Designing a nanobody against a Burkholderiales DUF1801 protein

The target is a DUF1801 domain-containing protein from Burkholderiales, possibly a single domain of it. The site combines a largely hydrophobic helical surface with a loop rich in aspartates.

Target sequence: MPATYAAIKRAVIDVVDDFASKDDVVDNYKPSGGKLYDAKTKLITLYINDPVLAMMPIRFNKALRKVAGSGWKNVGSLDLMKKKTIGDLIKLACSAAKVTVSAGEPT

Starting nanobody: DVQLVESGGGLVQAGGSLRLSCAASGFTFKPFLDYWGRQAPGKGREWVSGIENRRGDTAYASSVKGRFTISRDNAKNTLYLQMNNLKPEDTALYYCVKLPYYGSRGLYPSPGSYYWGQGTQVTVSS

Predicted starting complex, target first:
Amino acid sequence: MPATYAAIKRAVIDVVDDFASKDDVVDNYKPSGGKLYDAKTKLITLYINDPVLAMMPIRFNKALRKVAGSGWKNVGSLDLMKKKTIGDLIKLACSAAKVTVSAGEPT
Amino acid sequence: DVQLVESGGGLVQAGGSLRLSCAASGFTFKPFLDYWGRQAPGKGREWVSGIENRRGDTAYASSVKGRFTISRDNAKNTLYLQMNNLKPEDTALYYCVKLPYYGSRGLYPSPGSYYWGQGTQVTVSS
């Protein structure tokens, strides 16, 4: 099955959530416990900085390979470091999965 | 209270080796990420190497990959950095850092706060 932008976006957000801080007052969650993450969400507001991004490849590649299949090209620490938003990560993942991002698909 | 104490620094000739230690005590939380940083004279801080505490995954800055090895001894609550084939460019004050994860705000001083040691000086002569 070919990978889709929607599947990649969902996988990226799930990995980000796994690494995000979940302290008691979190601007990135609704009072009902739902997430407020989107492509414009800044990684630093989730306490995801360069050291955290450098550690992400194992979990990132594992998650994205499940949705992108055998065509997935693994990313390394240097690919992930210096990314600023969830959209930056989605763009990287789409590129590694050879998925074209359409004009209405945020990154 | 959390205390981080680095040791093992010193003066070494280029090509030599050193092993840094970071002994930790007083933890009331499970750290997510341990890492070594360094600061050379007149330069900003540089991330050197990290180890993720649940799975033991490691990562390295490109400038040290293949020469430095990060490791952890959970029984001694100690983080290590084995530094081989040292170069003058590695001269710096080396810090261990613990990044909090999965805790209430009351267990961490504030968002973006890390626990830091005082550092241990490494000087590599040519």

The structures and binding effects described here are a prediction model's best guesses, and none has been measured. Residues are numbered sequentially along each chain, not by an antibody scheme. Each step makes changes to the parent sequence, meaning the best binder so far, within its binding loops CDR1, CDR2 and CDR3.

The starting nanobody has no reliable placement on the target, so its residues have no known contacts. Is binding preserved with R105F in CDR3? No, it is predicted to be reduced. Trading a positive charge for an aromatic ring leaves the placement uncertain, and the change is dropped.

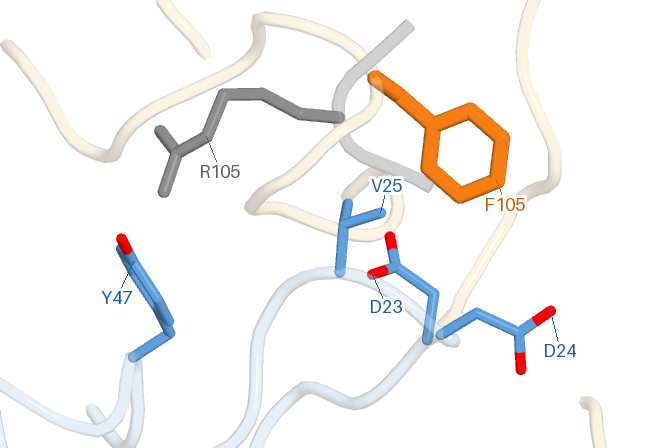
R105F near target D23, D24, V25 and Y47, with the old side chain gray, the new one orange and target residues blue. In every panel, a dashed line is a polar contact in that particular model; the description keeps to bonds found in a majority of the models.

Would G50M+R105Y+G112Y, in CDR2 and CDR3, compromise the binder's hold? Yes, the predicted hold is weaker. Two flexible glycines give way to bulky residues, but no dependable pose emerges to explain the loss. The parent sequence stays.

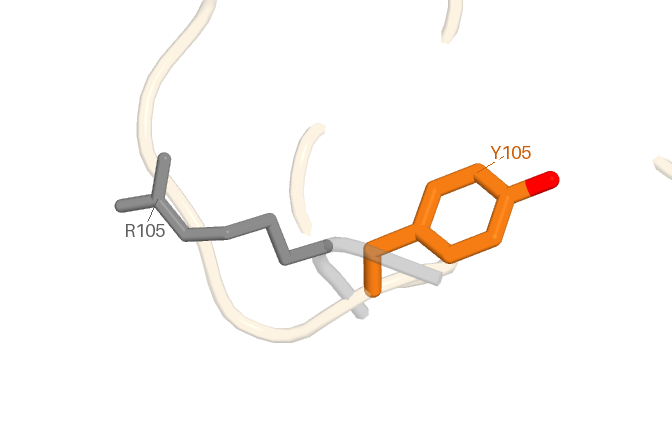
R105Y, with the old binder laid onto the new pose and no target residue close enough to draw.

True or false: F32Q+L99G+Y101N, in CDR1 and CDR3, would boost affinity? False; computed affinity goes down, and the changes are discarded. Losing three large, mostly nonpolar side chains may cost packing, though the pose remains too uncertain to tell.

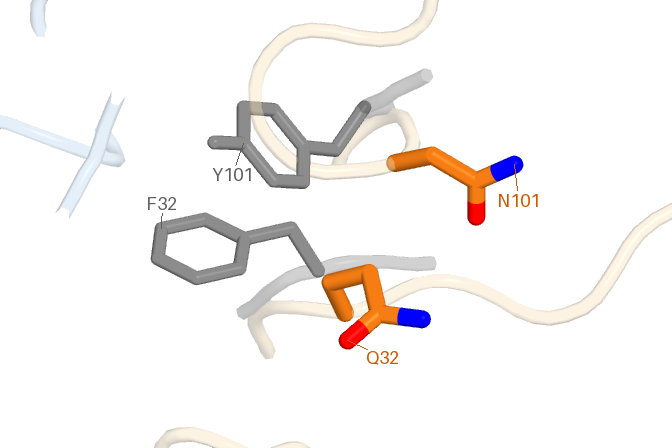
Y101N and F32Q, with the old binder laid onto the new pose and no target residue within drawing range.

Would Y35Q+D57Q+S104K, one change in each loop, make binding worse or better? Worse, by prediction. There are still no trustworthy contacts to interpret, and the parent sequence stands.

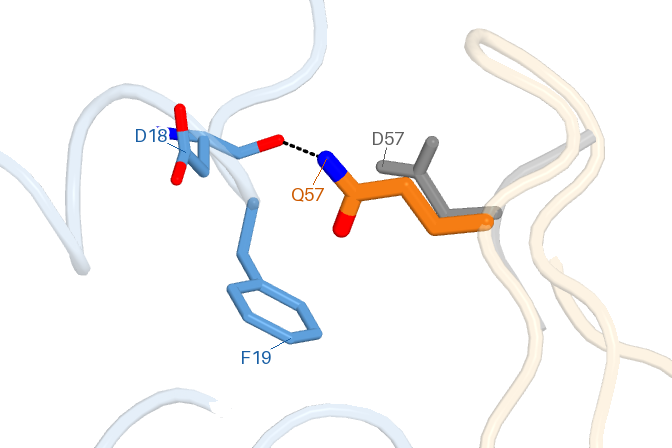
D57Q near target D18 and F19, with the old binder laid onto the new pose.

Is there any binding benefit from L33F+Y102E+G112S, in CDR1 and CDR3? None; the set is a predicted liability and is left behind. With the placement unresolved, no one change can be blamed.

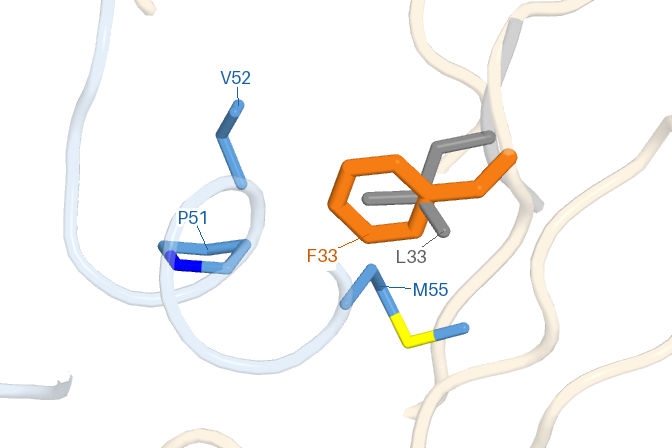
L33F beside target P51, V52 and M55.

Is binding preserved with Y114E, which replaces a CDR3 tyrosine with no known partner? It is preserved and greatly improved in the prediction. The nanobody now takes a definite pose, in which E114 hydrogen-bonds to target N49. A carboxylate suits the amide of asparagine, although removing the ring may also help CDR3 settle. This variant becomes the parent sequence.

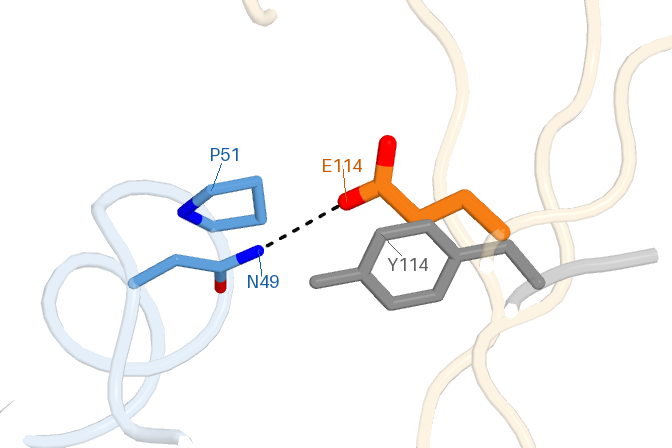
Y114E with target N49 and P51.

In CDR3, P100 has no consistent target contact, while Y101 rests against target K22. Would P100Q+Y101D compromise the hold? Yes, the modelled hold weakens, so neither change is kept. D101 only grazes target S21, and Q100 finds no lasting partner. The cost may come from losing the ring against the lysine, the stiffness of proline, or both.

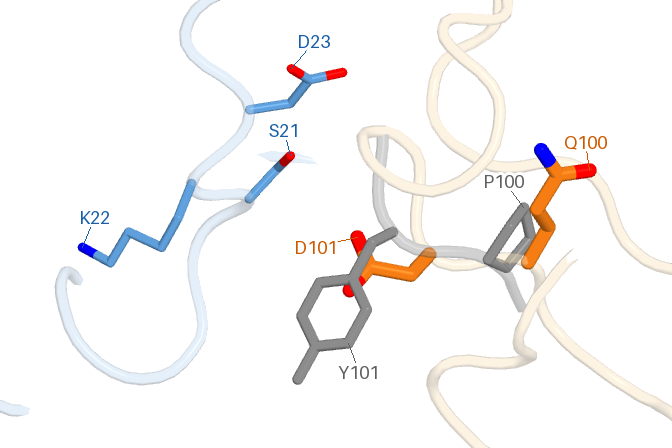
Y101D and P100Q with target S21, K22 and D23.

Binder L33 nestles against target P51, V52 and M55, binder Y101 lies on target K22, and binder S104 hydrogen-bonds to target D23. True or false: L33F+Y101N+S104H would raise affinity? False; predicted affinity falls sharply. The binder loses its defined pose, plausibly because both the helical and loop contacts are disturbed at once. The parent sequence is retained.

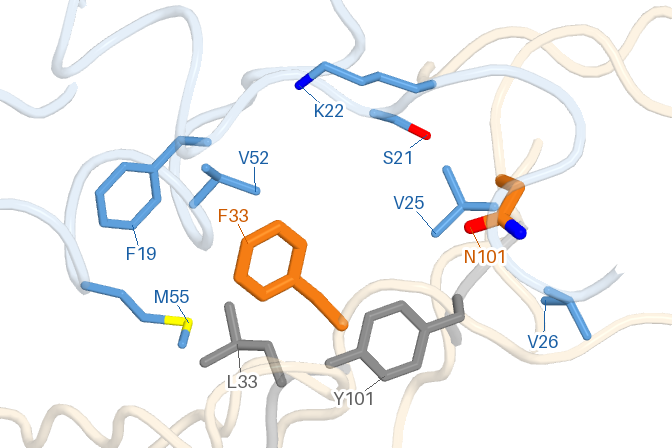
L33F and Y101N with target residues including F19, K22, V52 and M55.

Binder S110, in CDR3, makes no stable contact with the target. Would S110F make binding worse or better? Neither; predicted binding is about the same. The new ring also finds no regular partner, which probably explains the indifference. The parent sequence keeps its serine.

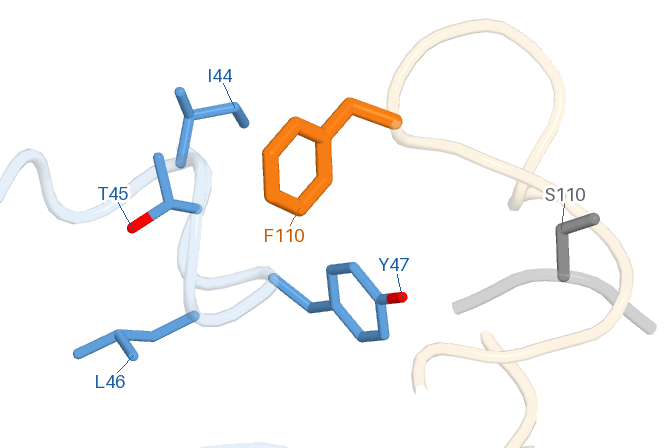
S110F near target I44, T45, L46 and Y47, with the old binder laid onto the new pose.

Binder T58 brushes target M55 and I58, binder Y102 leans on target S21 and Y47, and binder S104 bonds to target D23. Is there any benefit from T58I+Y102T+S104G? Yes, a predicted benefit, and all three are carried forward. T102 still meets target Y47 and gains a backbone-to-backbone hydrogen bond with target K22. G104 keeps a backbone bond to target D23, while the binder's I58 touches as lightly as the threonine did. Smaller side chains may let CDR3 lie closer to the target loop, but the credit is shared.

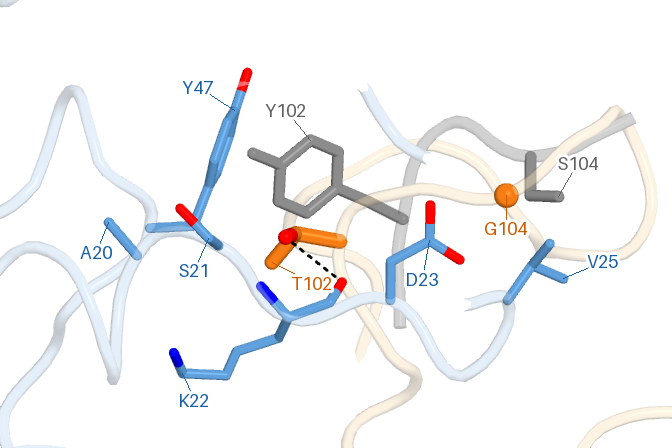
Y102T and S104G with target residues including S21, K22, D23 and Y47.

Binder L33 still sits against target P51, V52 and M55. Is binding preserved with L33F alone? No, it is predicted to be greatly reduced, and the binder can no longer be placed reliably. Both residues are hydrophobic, so shape is the likely issue: a broad, rigid ring may not fit where branched leucine does. Both earlier sets containing L33F also fared worse. Leucine stays.

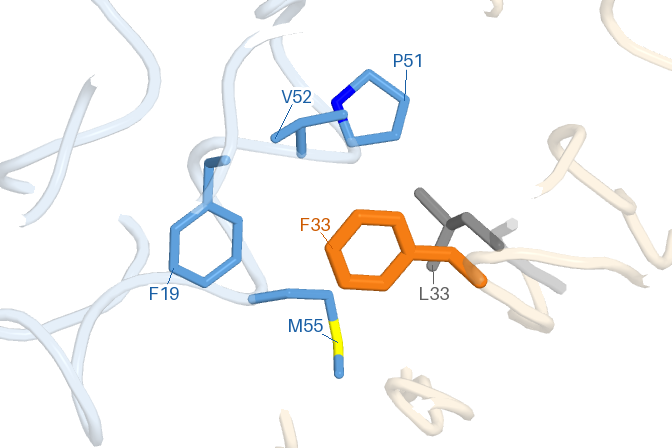
L33F with target F19, P51, V52 and M55.

Binder R54 forms a salt bridge with target D18 and hydrogen-bonds to its backbone, though it lies near the like charge of target K22. Binder T102 contacts target K22 and Y47. Would R54L+T102E compromise the hold? Yes, severely in the prediction, and the pair is rejected. No clear pose survives. Leucine cannot reproduce the bonds of arginine, and glutamate may be unwelcome beside an acidic loop; either could be responsible.

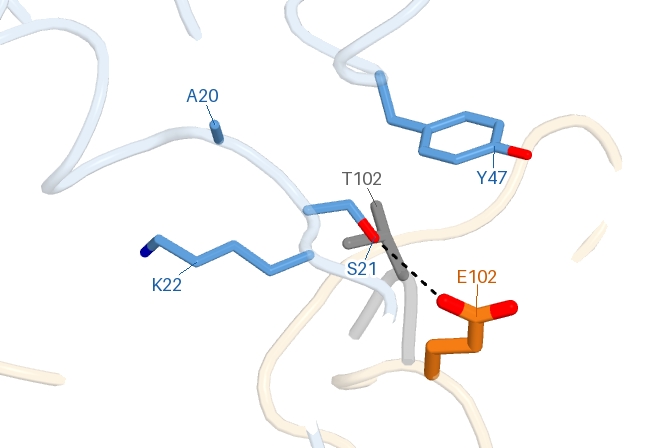
T102E with target A20, S21, K22 and Y47.

Binder K30, in CDR1, lightly touches target D24, while binder R54 holds target D18. True or false: K30R+R54S would boost affinity? False; computed affinity drops steeply. The pose moves, and neither new residue keeps a dependable target contact. Serine is short and uncharged, so losing the link to D18 is the likelier cause, though it is not tested alone. The parent sequence stands.

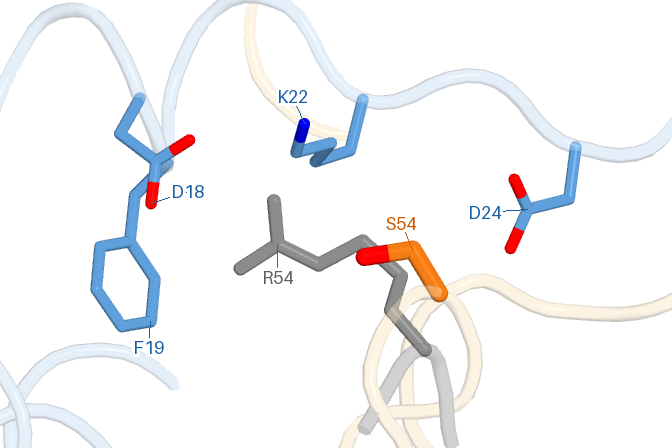
R54S with target D18, F19, K22 and D24.

Binder S110 has no steady partner, and binder G112 just reaches target Y47. Would S110F+G112R make binding worse or better? Better, as modelled, and the pair joins the parent sequence. In a shifted pose, F110 hydrogen-bonds through its backbone to target S21 and lies against target K22 and D23. R112 bonds to the backbones of target F19 and Y47 and packs against target S21 and Y47.

Other CDR3 residues gain contacts too: T102 bonds to target S21, Y108 pairs backbones with target D23, and P109 meets target Y47. Since S110F was neutral in an earlier parent sequence, arginine may be what repositions the loop, but G112R is never tried alone.

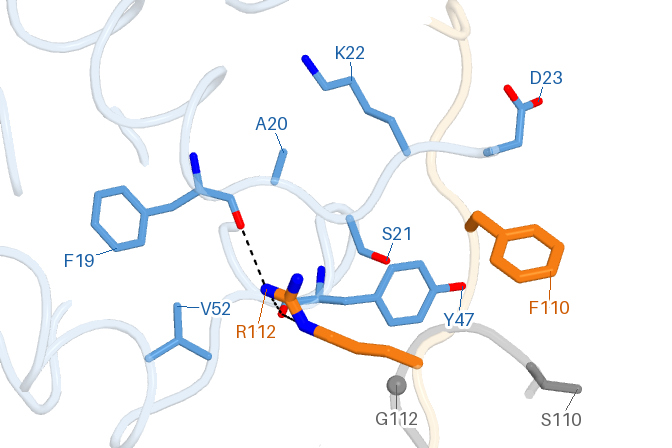
G112R and S110F with target residues including F19, S21, K22, D23 and Y47, with the old binder laid onto the new pose.

Binder R54 grips target D18, binder G103 skims target K22 and D24, and binder P111 rests on target Y47. Is there any benefit from R54K+G103D+P111L? None; it is a large predicted liability and is not adopted. K54 scarcely reaches target D18, D103 grazes target V25, and L111 has no stable contact.

The pose shifts, giving binder R55 new contacts with target D18 and F19 and bringing binder T102 onto target Y47. However, binder Y108 and F110 lose their backbone pairing with the target loop, and binder W47 leaves target P51. Lysine keeps the charge but lacks the forked hydrogen-bonding group of arginine, and replacing glycine and proline may reshape CDR3. These effects cannot be separated.

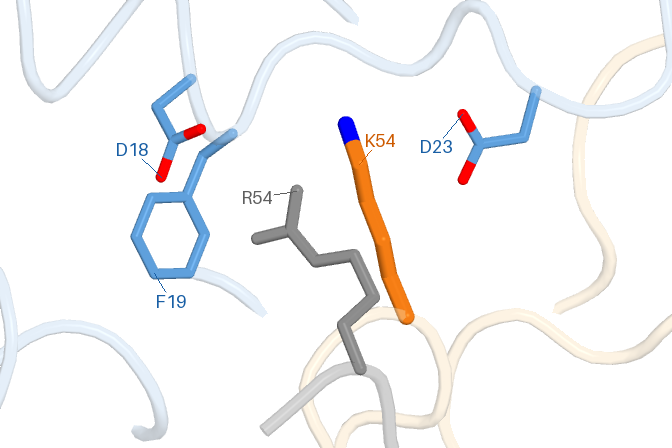
R54K with target D18, F19 and D23.

Binder F32, in CDR1, sits against target V52. Is binding preserved with F32Y? No, predicted binding is much reduced, so phenylalanine stays. Y32 still touches V52 and adds a hydrogen bond to the backbone of target F19, but the pose moves. Binder R54 loses its packing on target D18, and binder Y108 and F110 lose their backbone pairing with target D23 and S21. Accommodating one hydroxyl seems to cost more across the interface than its bond repays.

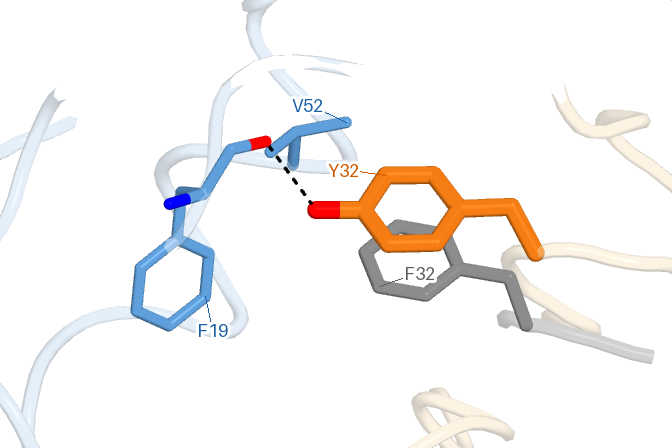
F32Y with target F19 and V52.

The best design overall carries T58I+Y102T+S104G+S110F+G112R+Y114E. It has a confidently modelled interface and is predicted to bind far better than the start.

Final sequence: DVQLVESGGGLVQAGGSLRLSCAASGFTFKPFLDYWGRQAPGKGREWVSGIENRRGDIAYASSVKGRFTISRDNAKNTLYLQMNNLKPEDTALYYCVKLPYTGGRGLYPFPRSEYWGQGTQVTVSS

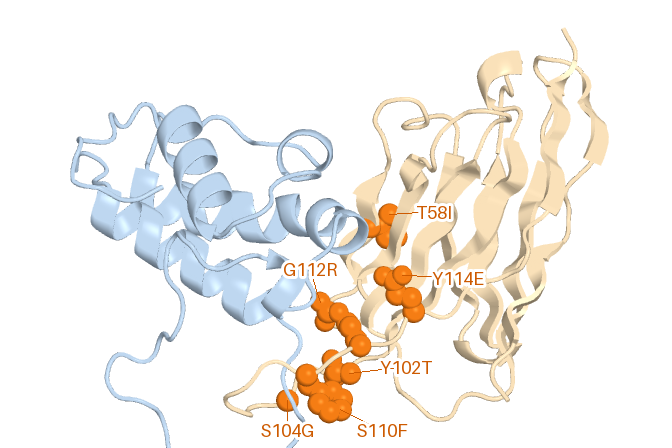
The whole final complex, with the target pale blue, the binder pale orange and side chains that differ from the start as orange spheres.

On the helical patch around target P51, V52 and M55, the predictions favor closely fitted hydrophobic side chains: binder F32 and L33, supported by Y35 and framework W47. Nearby they favor complementary charges, with binder R54 and R55 pairing with target D18, and binder D57 with target R59. Glutamate at binder position 114, facing target N49, gives the clearest predicted gain from a single change.

Along target S21 to D23, the predictions favor a CDR3 that pairs backbone with backbone, through binder G104, G106, Y108 and F110. That arrangement comes with small residues at binder positions 102 and 104, and with binder P109, P111 and R112 gathered around target Y47.

The predictions argue against phenylalanine at binder position 33 and tyrosine at 32. They also favor keeping binder R54, since every set replacing it fares far worse, although each includes other changes. Above all, they disfavor gaining a local contact at the expense of the backbone pairing between CDR3 and the target loop.